Engineer: The target is a bacterial DUF1851 domain-containing protein, with this sequence: MSGSTTLLIEIGQSWGWTGIAPVQVVKENPFGNLLAQDTNGKYWRLCPEEVSCEIIAESKLELDLLFEDRSFLDDWYMTPLVSLAEDLCGPLPKNRKYHPRVPVVLCGDYGGSNLVTVDQIDQLRFSGDIGRQIKDLPDGSEIELKVVE

The starting minibinder is: QKSPKATRDGNTLTLRIPLRKGVSRKDGDDDDDDDDAALLMAKAVREALMEFLDEKGLDDSALPNAEIRRLPQ

Folding the sequences together gives this model.
Amino acid sequence: MSGSTTLLIEIGQSWGWTGIAPVQVVKENPFGNLLAQDTNGKYWRLCPEEVSCEIIAESKLELDLLFEDRSFLDDWYMTPLVSLAEDLCGPLPKNRKYHPRVPVVLCGDYGGSNLVTVDQIDQLRFSGDIGRQIKDLPDGSEIELKVVE
Amino acid sequence: QKSPKATRDGNTLTLRIPLRKGVSRKDGDDDDDDDDAALLMAKAVREALMEFLDEKGLDDSALPNAEIRRLPQ
């Protein structure tokens, strides 16, 4: 785990509106998903691509059981999407993650030119900012998305 | 909404789109019509974004800043 203090600070700053108070990042995947332990010993999955951050296990034991479940592992490693991203963007450079320019919550997809690599910290900032802005909006709401330089 | 309503004022791109919070990355719904509409919307959104970034000469590997607000129903 590289730059763990920097990651913990950024999670708190960009995703703290979720209630996550991270003390350790224990795992990450090529799309920048983070598995983080909080101050209460619970485990969160932060998914920048889905713009989500939720508790997935209440204890280390429960987490270990999840990582023995084939369905959970397939979802965690995201192998088909990672293979697609490698085909479209090439191998992942150090400190970068695959990411959709426009996430599905904003009518994006995982296709073509929408898949890019981004700096891991920037990914957390951008996705956390999106999540903060939509957290109280109902699914299906018509929104105005204003993109500025 | 079959395609986003896009407007430009030189420094900003504004898109009116529906928020899609209920869609997982592994949507297994067998309704092909819904998948086609979502694909068309996604293509329209990224084409509008890519045209904007290209016109502004911005690095297309960086994520742009975005402001979101709910429109009145």

Analyst: All the structures and binding outcomes here are computed, not measured.

Engineer: The first variant combines Leu15Met, Ile68Met and Leu71Lys in the binder. On the target, Leu15 touches Leu145, Ile68 sits against a largely hydrophobic patch including Ile130, Ile134 and Ile143, and Leu71 lies along Glu142, Ile143 and Glu144. What happens?

Analyst: The combination is computed to be unfavorable. The backbone hydrogen bonds at these positions survive, but Met15 stops packing on target Leu145, Met68 loses Ile134, and Lys71 keeps only Glu142. Thinner packing is the likely cost, though no single substitution can be blamed. The starting design remains the template, the best design so far.

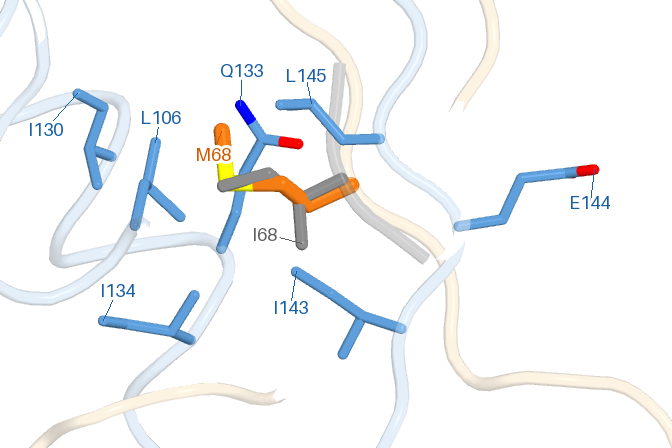
Ile68Met beside target Ile130, Ile134 and Ile143, with the old side chain gray, the new one orange and target residues blue. Only one of the repeated predictions is pictured each time, with dashes for its possible hydrogen bonds; the text follows the consensus of the predictions, so the two can differ.

Engineer: What about Arg20His, Ser61Asp and Arg69Glu? Arg20 rests on target Val105 and Cys107, loop residue Ser61 only grazes the target, and Arg69 forms a salt bridge with its Glu144.

Analyst: The predicted effect is negative. His20 keeps the arginine's contacts and Asp61 stays peripheral. Glu69, however, puts a negative charge beside target Glu144, so attraction turning into repulsion is a plausible cause.

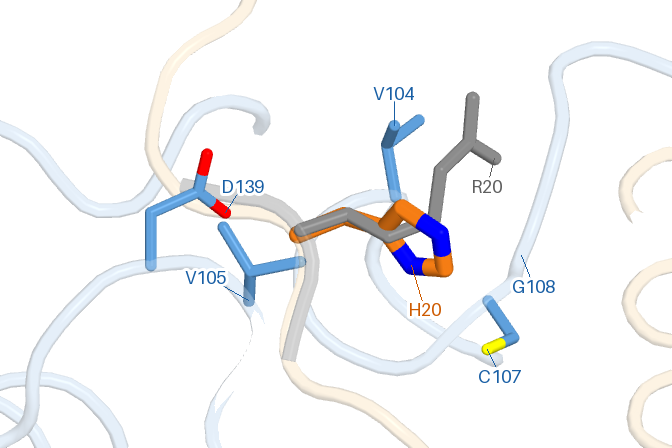
Arg20His near target Val105 and Cys107.

Engineer: And Pro18Arg alone? That strand proline leans on target Cys107.

Analyst: It is computed to be neutral, so the template stays. Arg18 leaves Cys107 and hydrogen-bonds to the backbone of target Gly140, apparently an even trade.

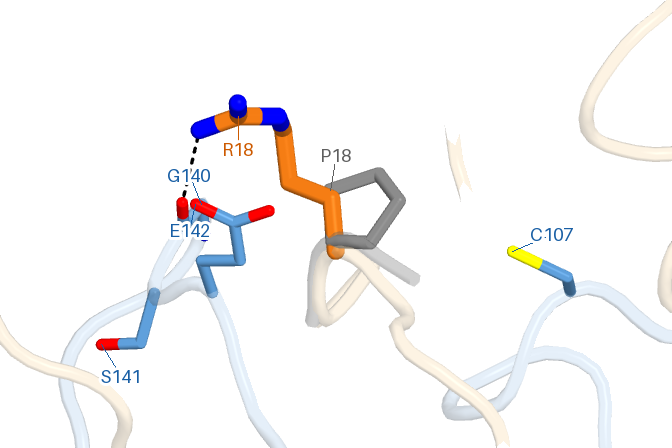
Pro18Arg with target Cys107 and Gly140.

Engineer: Next are Ile17Val, Leu63Glu and Arg69Lys. Ile17 contacts target Leu106, Cys107, Ile143 and Leu145. Leu63 nestles against target His99, Arg101, Val118 and Phe126, and Arg69 pairs with Glu144.

Analyst: These are expected to reduce affinity sharply. The shorter Val17 no longer packs on target Ile143 or Leu145. Glu63 abandons its patch for a salt bridge to target Arg96. Lys69, though still positive, loses the Glu144 bridge and lies near target Lys146. Lost hydrophobic contact and poorer charge placement probably add up.

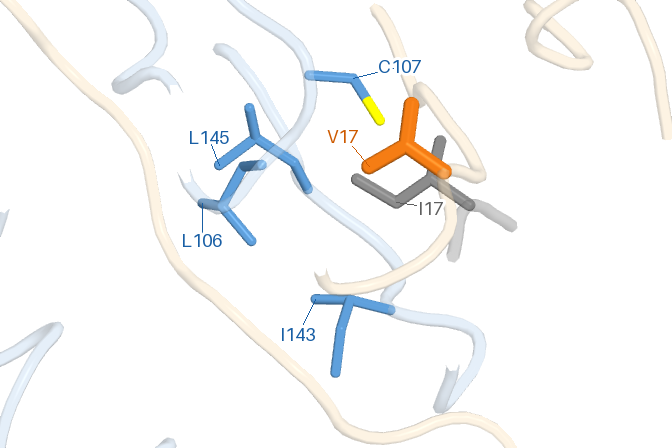
Ile17Val among target Leu106, Cys107, Ile143 and Leu145.

Engineer: How do Leu19Arg, Asp60Phe and Ala66Gln fare? Leu19 fits against target Ile134, Leu137 and Ile143 and makes backbone bonds to Gly140 and Ser141. The backbones of Asp60 and Ala66 bond to target Arg101 and Gln133, respectively.

Analyst: The predicted effect is strongly negative. The binder shifts, and its strand pairing slips by two residues. Arg19 merely brushes target Asp139, while Phe60 finds Phe126 and its neighbors and Gln66 adds Leu145. A charge likely suits the greasy site of Leu19 poorly, but the other substitutions may also drive the shift.

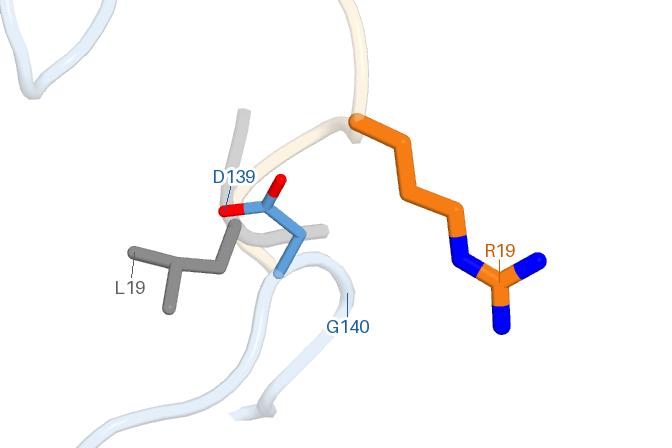
Leu19Arg near target Asp139 and Gly140, with the old binder overlaid on the new pose.

Engineer: Consider Asn65Tyr, Ile68Arg and Arg69Thr. Asn65 pairs backbones with target Val148, Ile68 covers the patch around Ile130, and Arg69 holds Glu144 through both backbone and side chain.

Analyst: This variant is computed to be highly unfavorable. Tyr65 moves to target His99, Val118 and Phe126, while Arg68 and Thr69 scarcely reach the target. All three lose their hydrogen bonds. Putting a charge in place of the well-packed Ile68 may be what unseats this stretch.

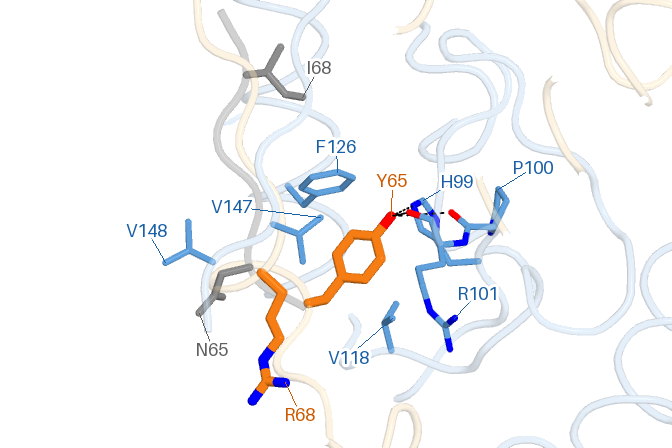
Ile68Arg and Asn65Tyr with target His99, Val118, Phe126 and Val148, the old binder overlaid on the new pose.

Engineer: What of Thr14Lys, Lys26Ser and Leu63Met? Thr14 touches target Glu144, Lys26 has no lasting contact, and Leu63 occupies the patch by target Phe126.

Analyst: Affinity is expected to stay about the same, and the template is kept. Lys14 lies against target Lys146, Ser26 remains free, and Met63 settles on target Val102 and Pro103. Unlike glutamate, methionine seems able to find substitute hydrophobic contacts here.

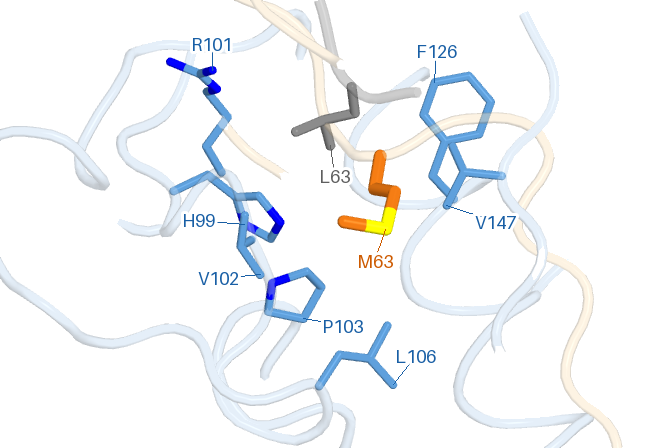
Leu63Met with target Val102, Pro103 and Phe126.

Engineer: And Val45Trp by itself? This helix valine meets target Val102.

Analyst: It is expected to reduce affinity. Trp45 lands on target Cys107, while binder Met41 loses Cys107 and binder Ala42 loses Gly108 and Asp109. The large ring probably disturbs how the helix sits on this target loop.

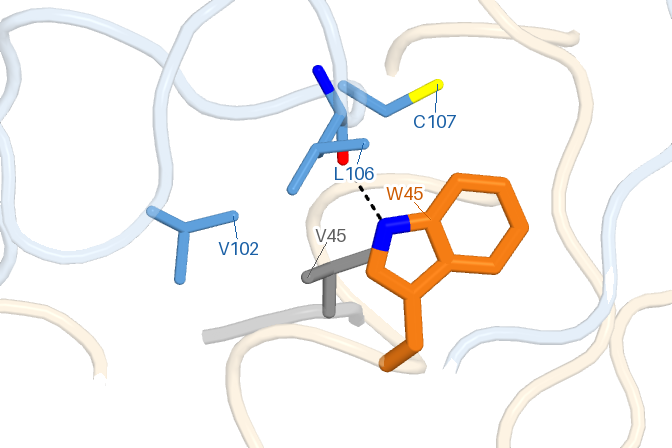
Val45Trp beside target Val102, Leu106 and Cys107.

Engineer: What does Asn65Leu do? The asparagine's contact is its backbone bond to target Val148.

Analyst: The predicted effect is negligible, so it is not carried forward. Leu65 preserves that bond and adds target Phe126, while binder Ile68 loses Ile130. The backbone pairing may matter more here than the asparagine side chain.

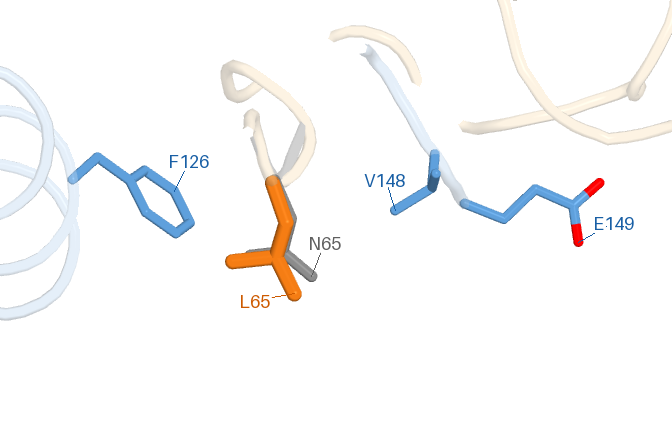
Asn65Leu near target Phe126 and Val148.

Engineer: How about Ile17Leu, where isoleucine contacts target Leu106, Cys107, Ile143 and Leu145?

Analyst: That is computed to be favorable, and it becomes the template. Leu17 keeps the same partners and the backbone bond to Ile143, so its contacts alone don't explain the gain. Leucine may simply fit better, while retaining the reach that valine lacks.

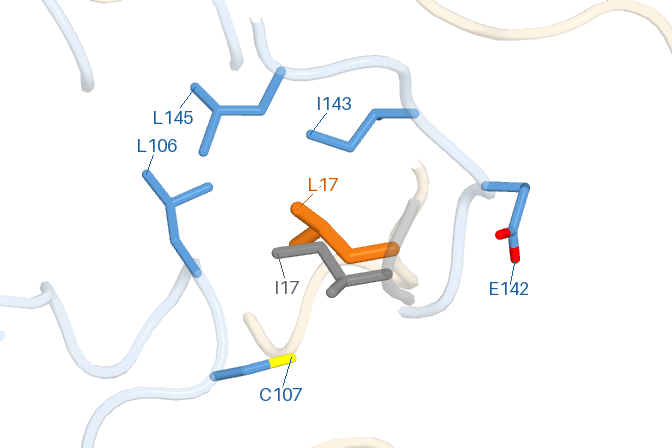
Ile17Leu among target Leu106, Cys107, Ile143 and Leu145.

Engineer: On that template come Pro18Arg, Met41Arg and Phe52Trp. Pro18 touches target Cys107, Met41 now has no stable partner, and Phe52, in the helix, rests on target Val147.

Analyst: Together they are expected to enhance affinity, and all three join the template. Arg18 lies on target Gly140, Arg41 forms a salt bridge with Glu142, and Trp52 spreads over Val147, Val148 and Glu149. Since Pro18Arg alone was neutral earlier, the new bridge and broader ring are likelier contributors, though neither is isolated.

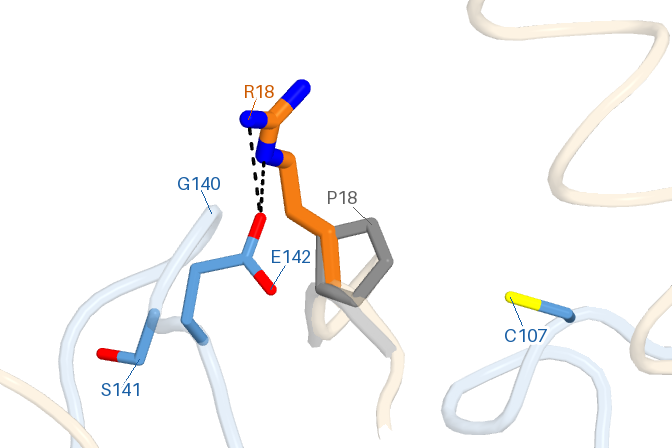
Pro18Arg with target Cys107, Gly140 and Glu142.

Engineer: Next are Lys2Pro, Arg25Pro and Pro64Ala, all in loops. Lys2 has no regular contact. Arg25 bridges to target Glu49, Glu50 and Asp75 and touches Met78, though target Arg45 is close. Pro64 meets target Phe126.

Analyst: The predicted effect is negative. Pro2 stays free and Ala64 still touches Phe126, but Pro25 holds nothing. Leaving the target's acidic patch without a partner is a likely cost, and binder Asn65 also loses some hold on target Val148.

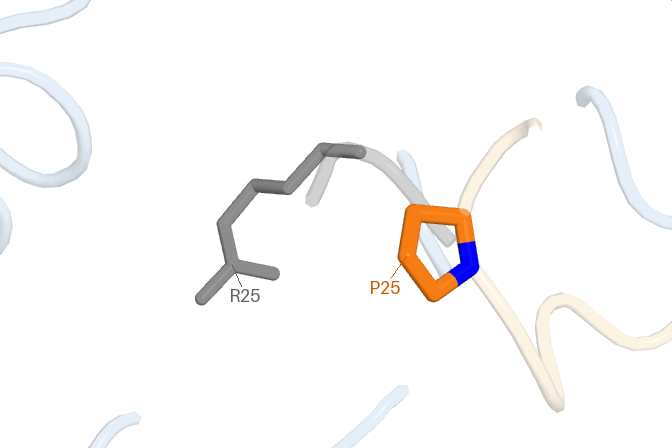
Arg25Pro with the old binder overlaid on the new pose and no target residue close enough to draw.

Engineer: And Met50Thr alone? This helix methionine reaches target Arg101, Ser113 and Asn114.

Analyst: It is computed to be neutral, leaving the template unchanged. Thr50 only skims target Arg101 and Val102, which suggests the methionine's contacts contribute little.

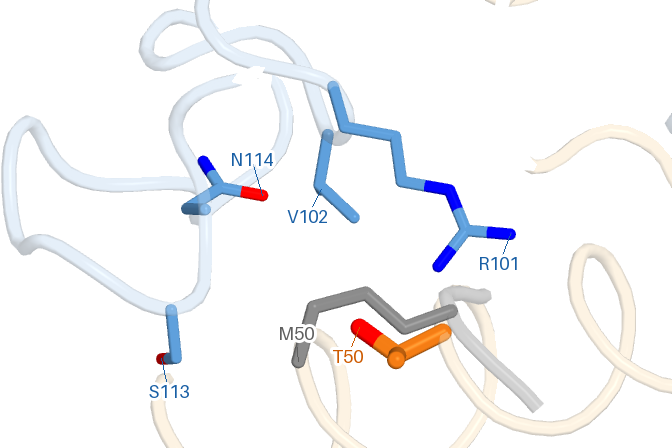
Met50Thr with target Arg101, Val102, Ser113 and Asn114.

Engineer: What about Arg25Pro with Asp60Pro and Ala62Val? Arg25 engages the acidic patch, Asp60 now has a salt bridge and a backbone bond to target Arg96, and Ala62 touches target Phe126.

Analyst: This set is expected to reduce affinity. None of the new residues keeps a steady contact. Proline has neither a charge nor a backbone hydrogen to donate, so it plausibly releases both loops, and the valine's own effect is hidden.

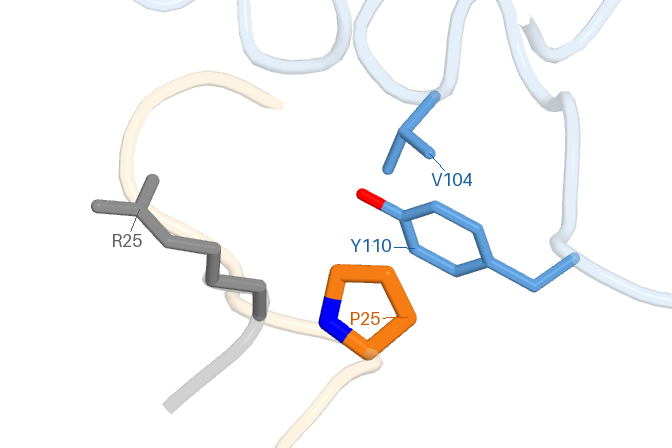
Arg25Pro near target Val104 and Tyr110, with the old binder overlaid on the new pose.

Engineer: Then Asp32Ala, Ala42Lys and Met50Thr? Asp32 has no consistent partner, Ala42 sits on target Cys107, and Met50 reaches Arg101, Ser113 and Asn114.

Analyst: The predicted effect is negligible, and none is adopted. Ala32 stays free, Lys42 keeps target Cys107, and Thr50 again makes only glancing contact. These positions appear tolerant.

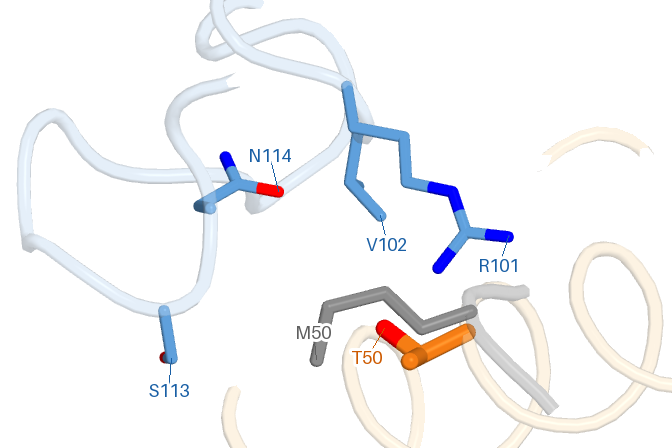
Met50Thr near target Arg101, Ser113 and Asn114.

Engineer: How do Met50Leu, Asn65Ile and Arg69Gln compare? Met50 has those same partners, Asn65 hydrogen-bonds to and rests on target Val148, and Arg69 bridges to Glu144.

Analyst: They are computed to be unfavorable. Leu50 still contacts target Arg101 and Asn114, but Ile65 loses its bonds to Val148, and Gln69 keeps only the backbone bond to Glu144. Binder Arg16 picks up the salt bridge, apparently without making up for the losses at 65 and 69.

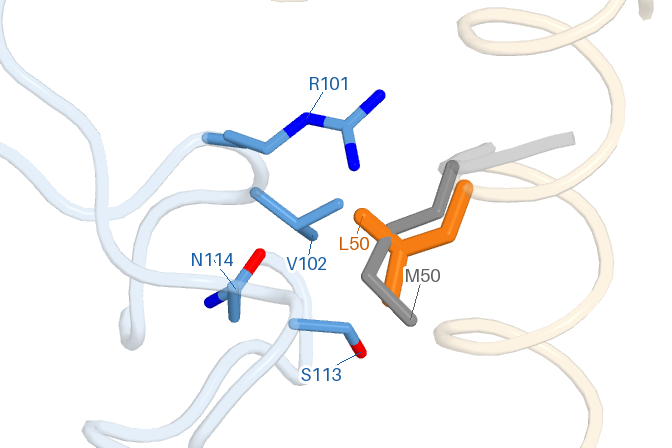
Met50Leu with target Arg101, Val102 and Asn114.

Engineer: And Arg25His, Ala42Lys and Ala62Val? Arg25 sits at the acidic patch near target Arg45, Ala42 on target Cys107, and Ala62 on target Phe126.

Analyst: The predicted effect is positive, making this the template. His25 gives up the salt bridges but hydrogen-bonds to target Asp75 and lies against Met78 and Tyr110, without the like-charge approach to Arg45. Lys42 keeps Cys107, and Val62 now covers target His99, Val118 and Phe126. Better fit in both loops may explain the gain. The credit can't be divided, since Lys42 also appeared in a neutral variant and Val62 in an unfavorable one.

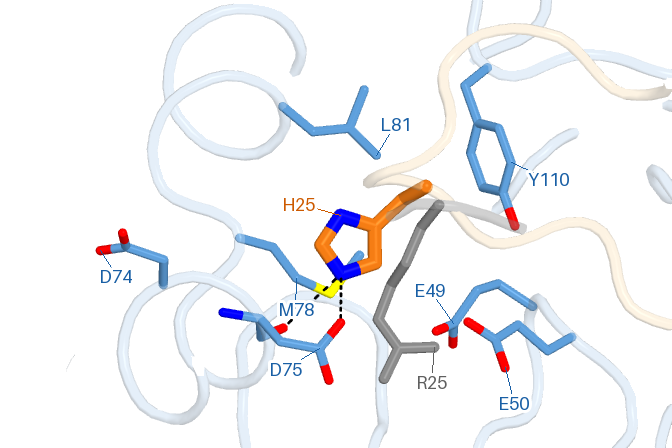
Arg25His with target Glu49, Glu50, Asp75, Met78 and Tyr110.

Engineer: Which design is best overall?

Analyst: That one, which carries Ile17Leu, Pro18Arg, Arg25His, Met41Arg, Ala42Lys, Phe52Trp and Ala62Val. It is predicted to bind far better than the starting design, with a confidently modelled interface.

Its sequence is: QKSPKATRDGNTLTLRLRLRKGVSHKDGDDDDDDDDAALLRKKAVREALMEWLDEKGLDDSVLPNAEIRRLPQ

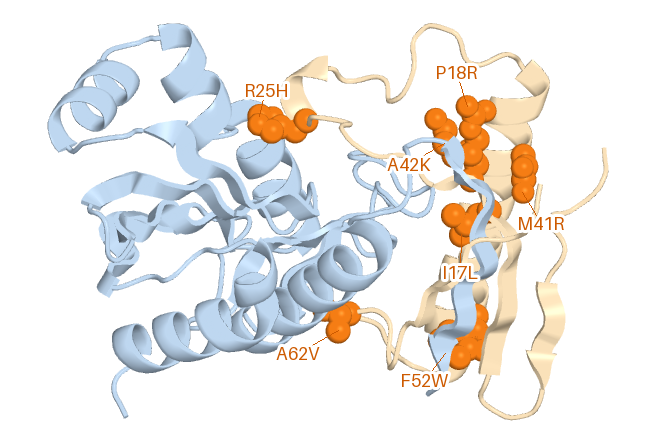
The final complex, with the target pale blue, the binder pale orange and side chains that differ from the start as orange spheres.

Engineer: So what does this target want from a binder?

Analyst: The predictions favor backbone pairing along both sides of the target segment from Gly140 to Glu149, through binder residues 11 to 19 and 64 to 71. Aliphatic side chains back this up: Leu17 against target Leu106, Ile143 and Leu145, Leu19 and Ile68 against Ile134 and Ile143, and Leu71 along the strand. Binder positions 62 and 63 suit hydrophobic residues near target Phe126, and a broad aromatic at 52 covers Val147.

Among polar contacts, they favor arginine at binder 69 for target Glu144. Arginine at 41 for Glu142 and histidine at 25 for Asp75 also belong to favorable combinations. Binder positions 18, 42 and 50 look permissive.

The predictions argue against tryptophan at binder 45. With less certainty, because these substitutions came in groups, they also disfavor charges at 19, 63 or 68, a shorter side chain at 17, proline at 25, and anything that breaks the strand pairing.